Biochemist: Our target is a DUF86 domain-containing protein from Sphingobacteriaceae, with this sequence: MSDDIENLPVYQKAKEILILAKHICESLKEDGQKEHIEHQILSNAMIISAKIAGAVGCDLYSLKMENLVKIKFAVREMFEGILFARLIKINPNDYVQLMRTAIEEFRLEYVKWIRTFSQADDLKDDWAIRYVIDKTDDFDVKMVSNDDRIPNPDDPDSRWFDWDDEDL

The starting design is a 74-residue minibinder: MKTVEELKEIVKEKFPEFIEVLGEDTVDALLDILAKDPKAFKLYSKKAIARVKDKDLRKELAEMAKNIARESKR

Computed backbone of the complex, before any changes:
């Protein structure tokens, strides 16, 4: 494996999710379930990055795809922890929309990334599971009615938001 | 560094459109981030503003976010 994972866009988006997840957990009020919720949020946010590294490090397509599926579950489980914190009202500020936006940006890069995978080096799966990537769909804009969708983050108009800390 | 409550009052007084466009819940979360991690504030303000469809309004909101960050240091 020769690619620098730090330059991989999907990995960069996973790190942004982790940063936000840490802020969310720091904001939670004391509660009997706080530790459990923090663990669900943070451990799953960390799993996203770890499984990207695992997929990059695997040569075999089926092993790569196992890591990719675990990423999807980790995102879902992390987000469920955030929603549960809101449900029981231990979130003094509502981070749900910011995290939805971070997840959508991650999803766009995830879809672009997994389409680069080759099935040429694959082994028969003794558990009778086969993985298929749908390369015919376009997921880079609107898919299904969902008010959490965002514009393509590679849009040149995103240049409008580029200031240095020194400008402050 | 100003507190979250001080930042909320500044934004309500000087930058009410920031709240009107992005929504009170989103702005409250962004100000909580700003009080603790100004570099993260820039990142997540960009994410919130990117949801705004009007290009000119996005530029206005970005300038407001920059000014809010400046106010947090005063």
């Amino acid at each position: 494996m020769s690619d620098d994972i730090e330059n991989l866009p999907v990995y960069q988006k996973a790190k942004e999710i982790l940063i936000l997840a840490k802020h969310i957990c720091e904001s939670l009020k004391e509660d009997g379930q706080k530790e459990h919720i923090e663990h669900q949020i943070l451990s799953n946010a960390m799993i996203i990055s770890a499984k990207i590294a695992g997929a990059v490090g695997c040569d075999l397509y089926s092993l790569k795809m196992e890591n990719l599926v675990k990423i999807k579950f980790a995102v879902r489980e992390m987000f469920e922890g955030i929603l549960f914190a809101r449900l029981i009202k231990i979130n003094p500020n509502d981070y749900v929309q910011l995290m939805r936006t971070a997840i959508e940006e991650f999803r766009l890069e995830y879809v672009k990334w997994i389409r680069t995978f080759s099935q040429a080096d694959d082994l028969k799966d003794d558990w009778a599971i086969r993985y298929v990537i749908d390369k015919t769909d376009d997921f880079d804009v609107k898919m299904v009615s969902n008010d959490d969708r965002i514009p393509n983050p590679d849009d040149p108009d995103s240049r409008w938001f580029d200031w240095d800390d020194e400008d402050l | 560094m100003k507190t979250v409550e001080e930042l909320k009052e500044i934004v309500k007084e000087k930058f009410p459109e920031f709240i009107e466009v992005l929504g009170e819940d989103t702005v409250d979360a962004l100000l909580d981030i700003l009080a603790k991690d100004p570099k993260a504030f820039k990142l997540y303000s960009k994410k919130a503003i990117a949801r705004v469809k009007d290009k000119d309004l996005r530029k206005e909101l970005a300038e407001m976010a920059k000014n809010i960050a400046r106010e947090s240091k005063r």

Where does it sit?

Structural biologist: Between a helical face of the target, including L20, H23, Y95 and L98, and the target's acidic tail, which carries the aromatic W160, F161 and W163. Every structure and binding outcome we discuss is computed, not measured. Each design modifies the best so far, the parent sequence.

Biochemist: What happens with A29->G + A50->S in the binder?

Structural biologist: The modelled interaction gets weaker. In the parent sequence, A29 in helix 3 rests against the target's Y95, and A50 in helix 4 against its W160. The variant cannot be placed reliably. Glycine may loosen the helix, and serine may suit an aromatic neighbour poorly, but their effects can't be separated.

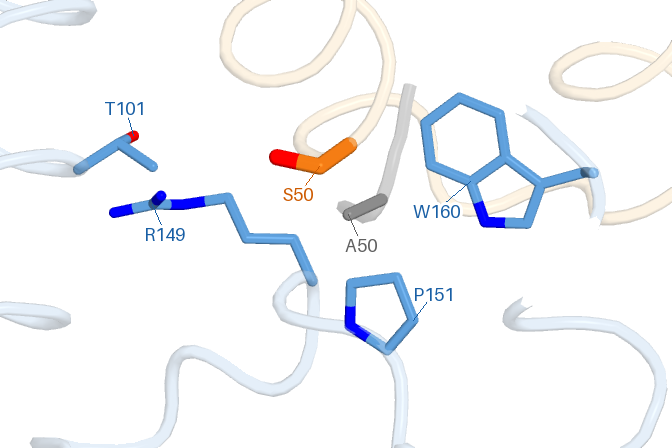
A50->S, with the old side chain in gray, the new one in orange, and target residues T101, R149, P151 and W160 in blue. Each close-up shows one of several predicted models, with close polar atoms joined by dashes; only those that persist from model to model count as bonds in the text.

Biochemist: And I33->Y + K46->L?

Structural biologist: That design is much less likely to bind, by the model. I33 in helix 3 normally meets the target's H23 and Y95, and K46 in helix 4 meets its F161. No dependable arrangement emerges afterwards. Tyrosine might be too bulky, or losing a positive charge beside the acidic tail might hurt.

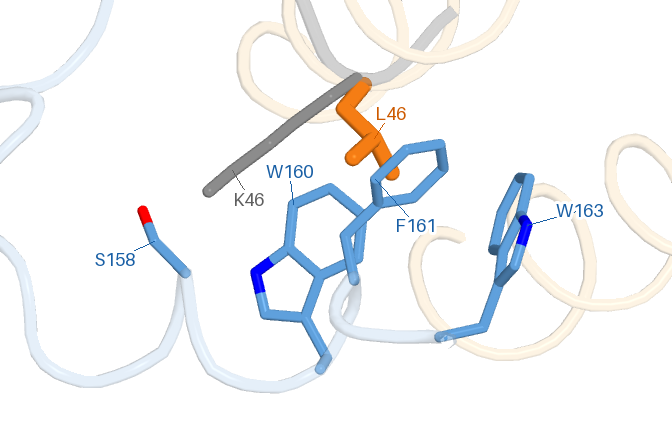
K46->L, with target residues S158, W160, F161 and W163.

Biochemist: What about R51->K?

Structural biologist: The modelled interaction gets stronger, and this becomes the parent sequence. The helix 4 side chain moves from the target's I150 to its T101. Elsewhere, the binder's K42 and R70 gain salt bridges to the target's D165 and D167, respectively, while A69 and R70 leave its L168. Since the charge is unchanged, I infer that lysine's smaller tip fits better.

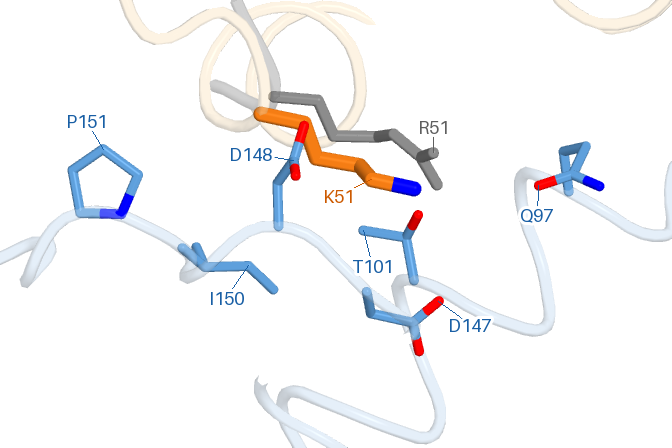
R51->K, near target residues T101, D148, I150 and P151.

Biochemist: How does D32->S + A40->M fare?

Structural biologist: By the model, it is less likely to bind. Serine in helix 3 keeps the hydrogen bond to the target's Y95 but loses the packing against N93 and Y95. Methionine in helix 4 reaches the target's I19, L20 and H23, a patch alanine only grazes. However, the binder's D37 loses H23 and its Y44 loses I19, so the added bulk may displace neighbours.

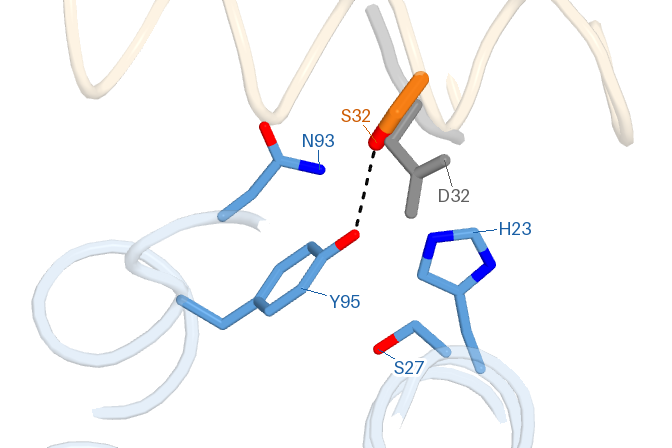
D32->S, with target residues H23, S27, N93 and Y95.

Biochemist: What does Y44->F + I49->F do?

Structural biologist: It makes the modelled interaction much weaker. Both sit in helix 4. Y44 lies against the target's I19 and L20 and hydrogen-bonds to the backbone of E16 and L20, while I49 touches its W160 and F161. The variant's placement is uncertain. The missing hydroxyl at 44 or crowding at 49 could be responsible.

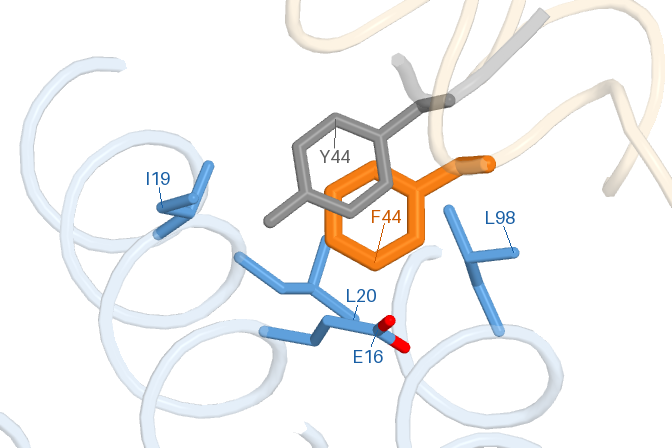
Y44->F, beside target residues E16, I19, L20 and L98.

Biochemist: And the charge reversal K73->D?

Structural biologist: The modelled interaction is essentially unchanged, so the parent sequence stays. K73 in helix 5 touches the target's terminal L168 and hydrogen-bonds to its backbone, whereas aspartate makes no lasting contact. That suggests this peripheral contact contributes little.

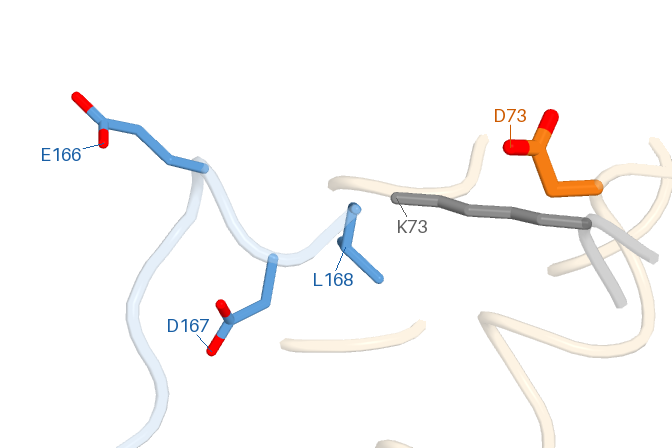
K73->D, with target residues E166, D167 and L168.

Biochemist: What comes of K42->Y?

Structural biologist: Binding becomes less likely, by the model. K42 in helix 4 forms a salt bridge with the target's D165 and a hydrogen bond to its W163 backbone. Tyrosine keeps the packing against W163 and L168 and bonds to the D167 backbone instead, but the salt bridge goes, as does one between the binder's K66 and D167. A ring apparently cannot replace the charge.

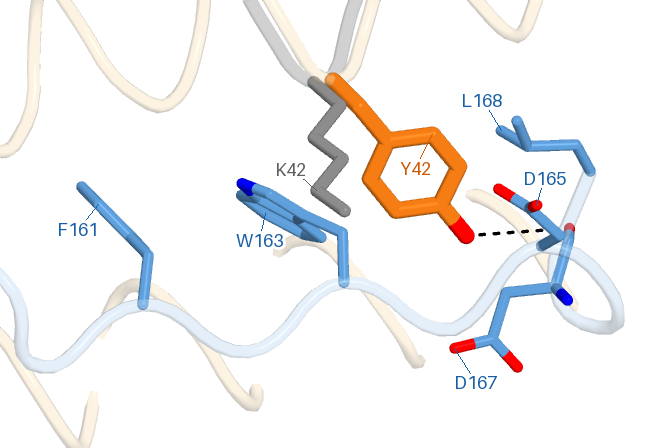
K42->Y, among target residues W163, D165, D167 and L168.

Biochemist: How about I33->A?

Structural biologist: The modelled interaction gets much weaker. Isoleucine spans the target's H23 and Y95, and with alanine the binder has no convincing position. Because this swap stands alone, it suggests that 33 needs more hydrophobic bulk than a methyl group.

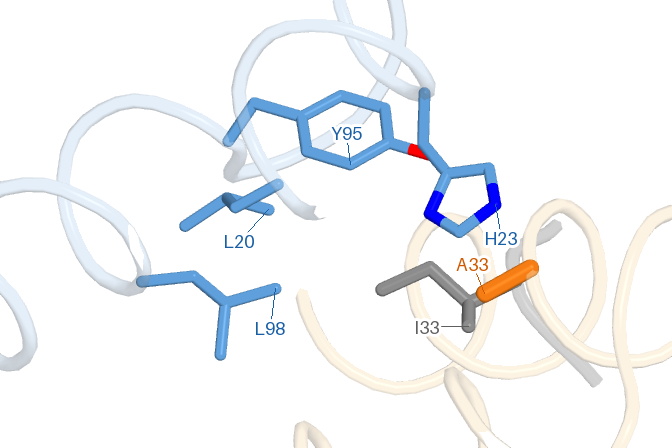
I33->A, with target residues L20, H23, Y95 and L98.

Biochemist: And R58->A?

Structural biologist: This design is less likely to bind, by the model. R58 in helix 5 lies against the target's W160, which alanine scarcely reaches. The binder's A50 also loses W160, and its S45 loses F161. Arginine often pairs well with tryptophan rings and may steady the tail here.

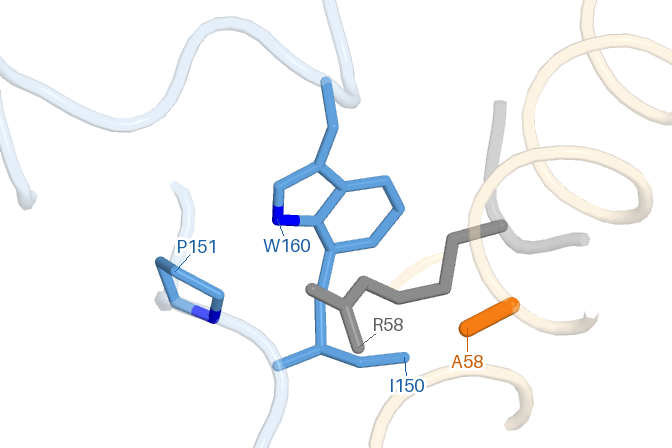
R58->A, near target residues I150, P151 and W160.

Biochemist: What is the outcome of D28->E + L43->K?

Structural biologist: A much weaker modelled interaction. D28 in helix 3 only brushes the target's N93, while L43 in helix 4 leans on its E16. Lysine beside glutamate sounds attractive, but no trustworthy complex is predicted, and the old contacts don't explain why.

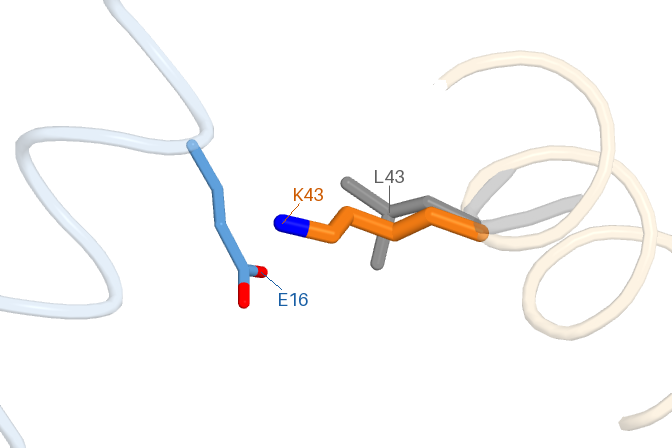
L43->K, beside target residue E16.

Biochemist: What happens with D37->W?

Structural biologist: The modelled interaction weakens. D37, in a binder loop, touches and hydrogen-bonds to the target's H23. Tryptophan covers I19 and H23 but gives up that bond. Despite new contacts elsewhere, including a salt bridge from the binder's R58 to the target's D155, the small polar partner seems to suit this histidine better.

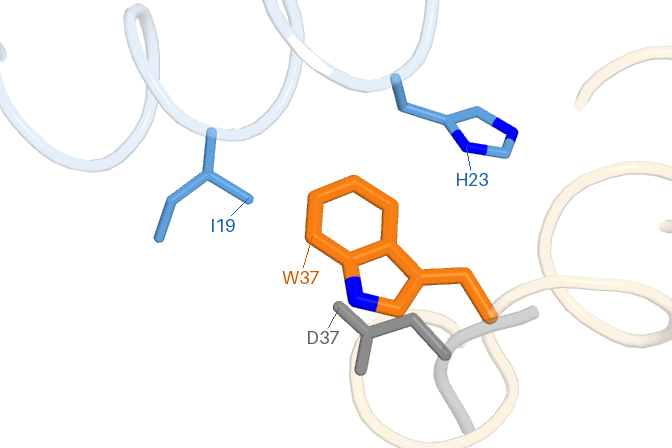
D37->W, with target residues I19 and H23.

Biochemist: And D32->N?

Structural biologist: It is more likely to bind, by the model, and joins R51->K in the parent sequence. Aspartate hydrogen-bonds to the target's Y95, whereas asparagine bonds to N93. The binder's Y44 also gains the target's L98 and A102, giving up I19 and the bond to L20's backbone. A neutral amide may let the binder settle differently against this face.

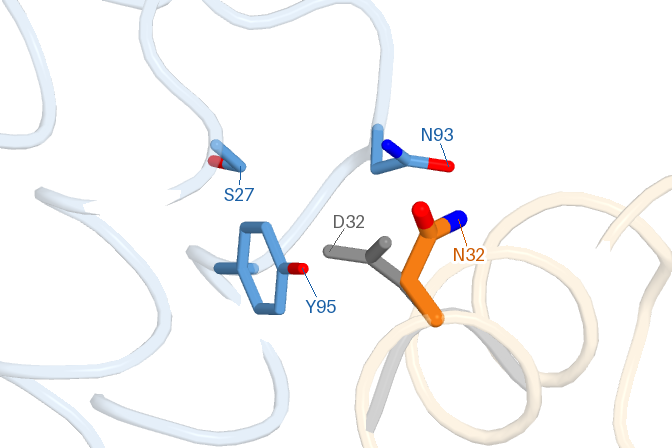
D32->N, near target residues S27, N93 and Y95.

Biochemist: How does R58->L do?

Structural biologist: The modelled interaction becomes much weaker. Arginine rests on the target's W160, but the leucine design cannot be positioned with confidence. Together with alanine, this suggests that a nonpolar side chain lacks the reach or charge needed here.

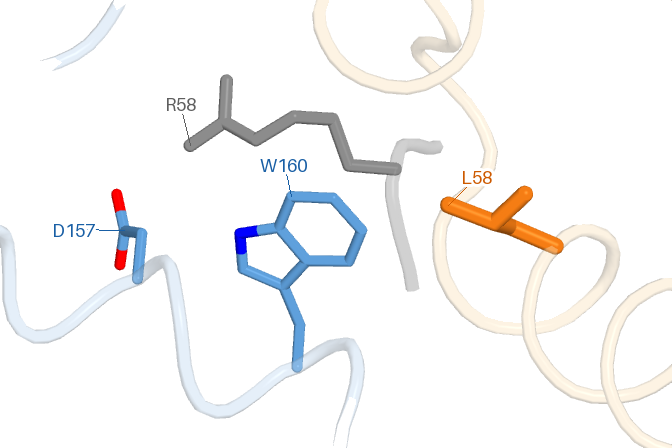
R58->L, with target residues D157 and W160.

Biochemist: What about K42->Y on this parent sequence?

Structural biologist: Here binding is much less likely, by the model. Lysine touches the target's F161, W163 and L168 and pairs with D165, while tyrosine now yields no reliable complex. The direction matches the earlier result, though the contacts don't explain the larger penalty.

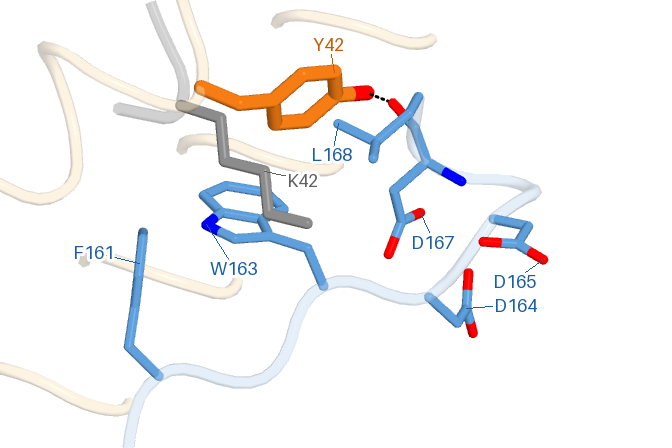
K42->Y, with target residues F161, W163, D165 and L168.

Biochemist: And R58->M + R70->Q?

Structural biologist: The pair makes the modelled interaction much weaker. It removes two helix 5 arginines, one against the target's W160 and one salt-bridged to its D167, and the new contacts are unresolved. Losing positive charge near the acidic tail is a plausible cause, but neither swap is isolated.

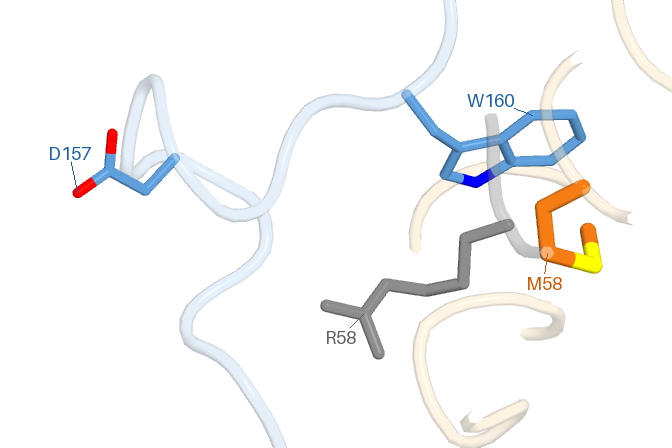
R58->M, beside target residues D157 and W160.

Biochemist: What does Y44->E give?

Structural biologist: A design far less likely to bind, by the model. Y44 nestles among the target's L20, L98 and A102 and bonds to the E16 backbone. Glutamate leaves the binder without a clear placement, probably because it puts a charge into a hydrophobic pocket and removes the ring that fills it.

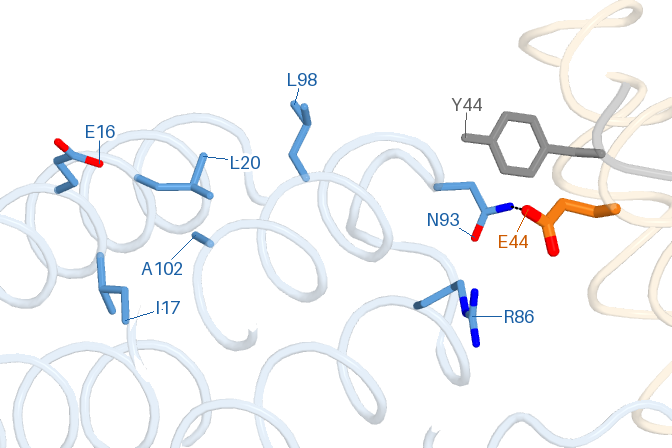
Y44->E, among target residues E16, L20, L98 and A102.

Biochemist: How about K46->R?

Structural biologist: The modelled interaction gets much weaker. Lysine lies along both W160 and F161 of the target. Arginine keeps F161 and adds a hydrogen bond to the target's S158 backbone, but loses W160. The charge is the same, so lysine's slender shape may be what these rings accommodate.

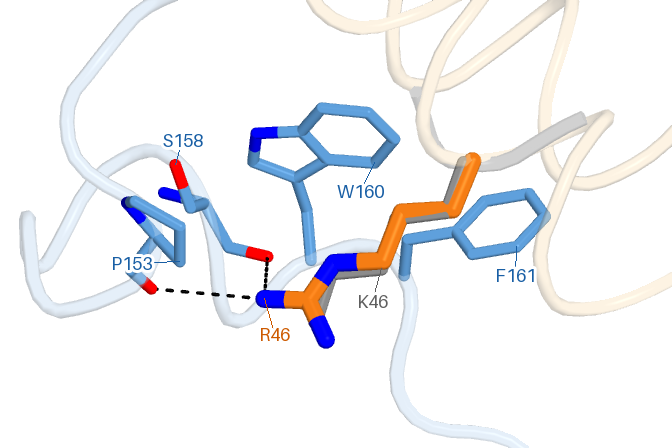
K46->R, with target residues S158, W160 and F161.

Biochemist: And I33->L + A48->M?

Structural biologist: The modelled interaction gets stronger, and both swaps are kept. Leucine retains the target's H23 and Y95 and adds L20. In helix 4, alanine hardly reaches the target's L98, whereas methionine contacts Q97, L98 and T101. The binder's A29 gains L98 too. Fuller hydrophobic packing probably helps, though neither swap can take the credit alone.

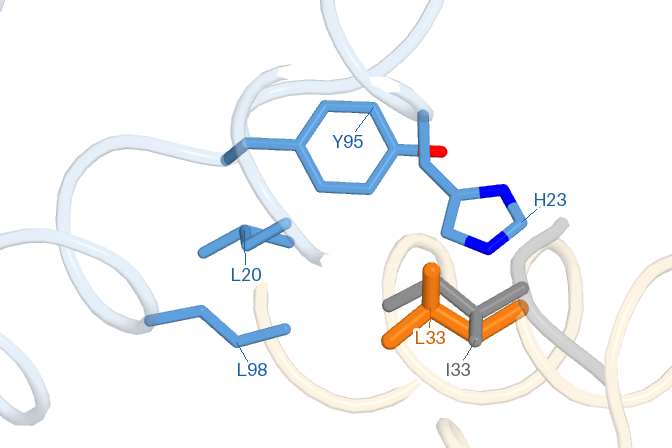
I33->L, near target residues L20, H23, Y95 and L98.

Biochemist: Which design is best overall?

Structural biologist: The one carrying D32->N + I33->L + A48->M + R51->K. By the model, it is much more likely to bind than the start, and its interface is confidently predicted. Its sequence is: MKTVEELKEIVKEKFPEFIEVLGEDTVDALLNLLAKDPKAFKLYSKKMIAKVKDKDLRKELAEMAKNIARESKR

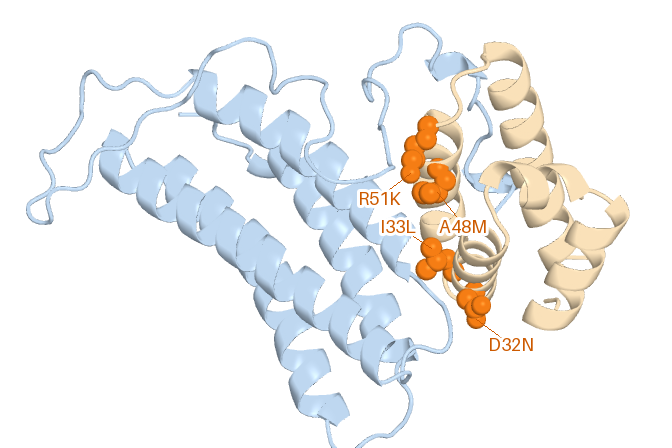
The whole final complex, with the target pale blue, the binder pale orange, and side chains that differ from the start as orange spheres.

Biochemist: So what does this target want from a binder?

Structural biologist: Against its helical face, the predictions favor hydrophobic packing around L20, Y95 and L98, supplied by the binder's tyrosine at 44 and by leucine at 33 together with methionine at 48. Alongside, they favor small hydrogen-bonding partners: asparagine at 32 for the target's N93, and aspartate at 37 for its H23.

Against the tail, they favor long, positive side chains that can meet aromatic rings or acidic groups. That means lysine at 42, 46 and 51, the last pairing with the target's D148 in the best design, and arginine at 58 against its W160. Position 73 appears more tolerant.

The predictions argue against alanine at 33, tryptophan at 37, glutamate at 44 and removing the charge at 42 or 58. Nor do they treat lysine and arginine as interchangeable, since both 46 and 51 fare better with lysine.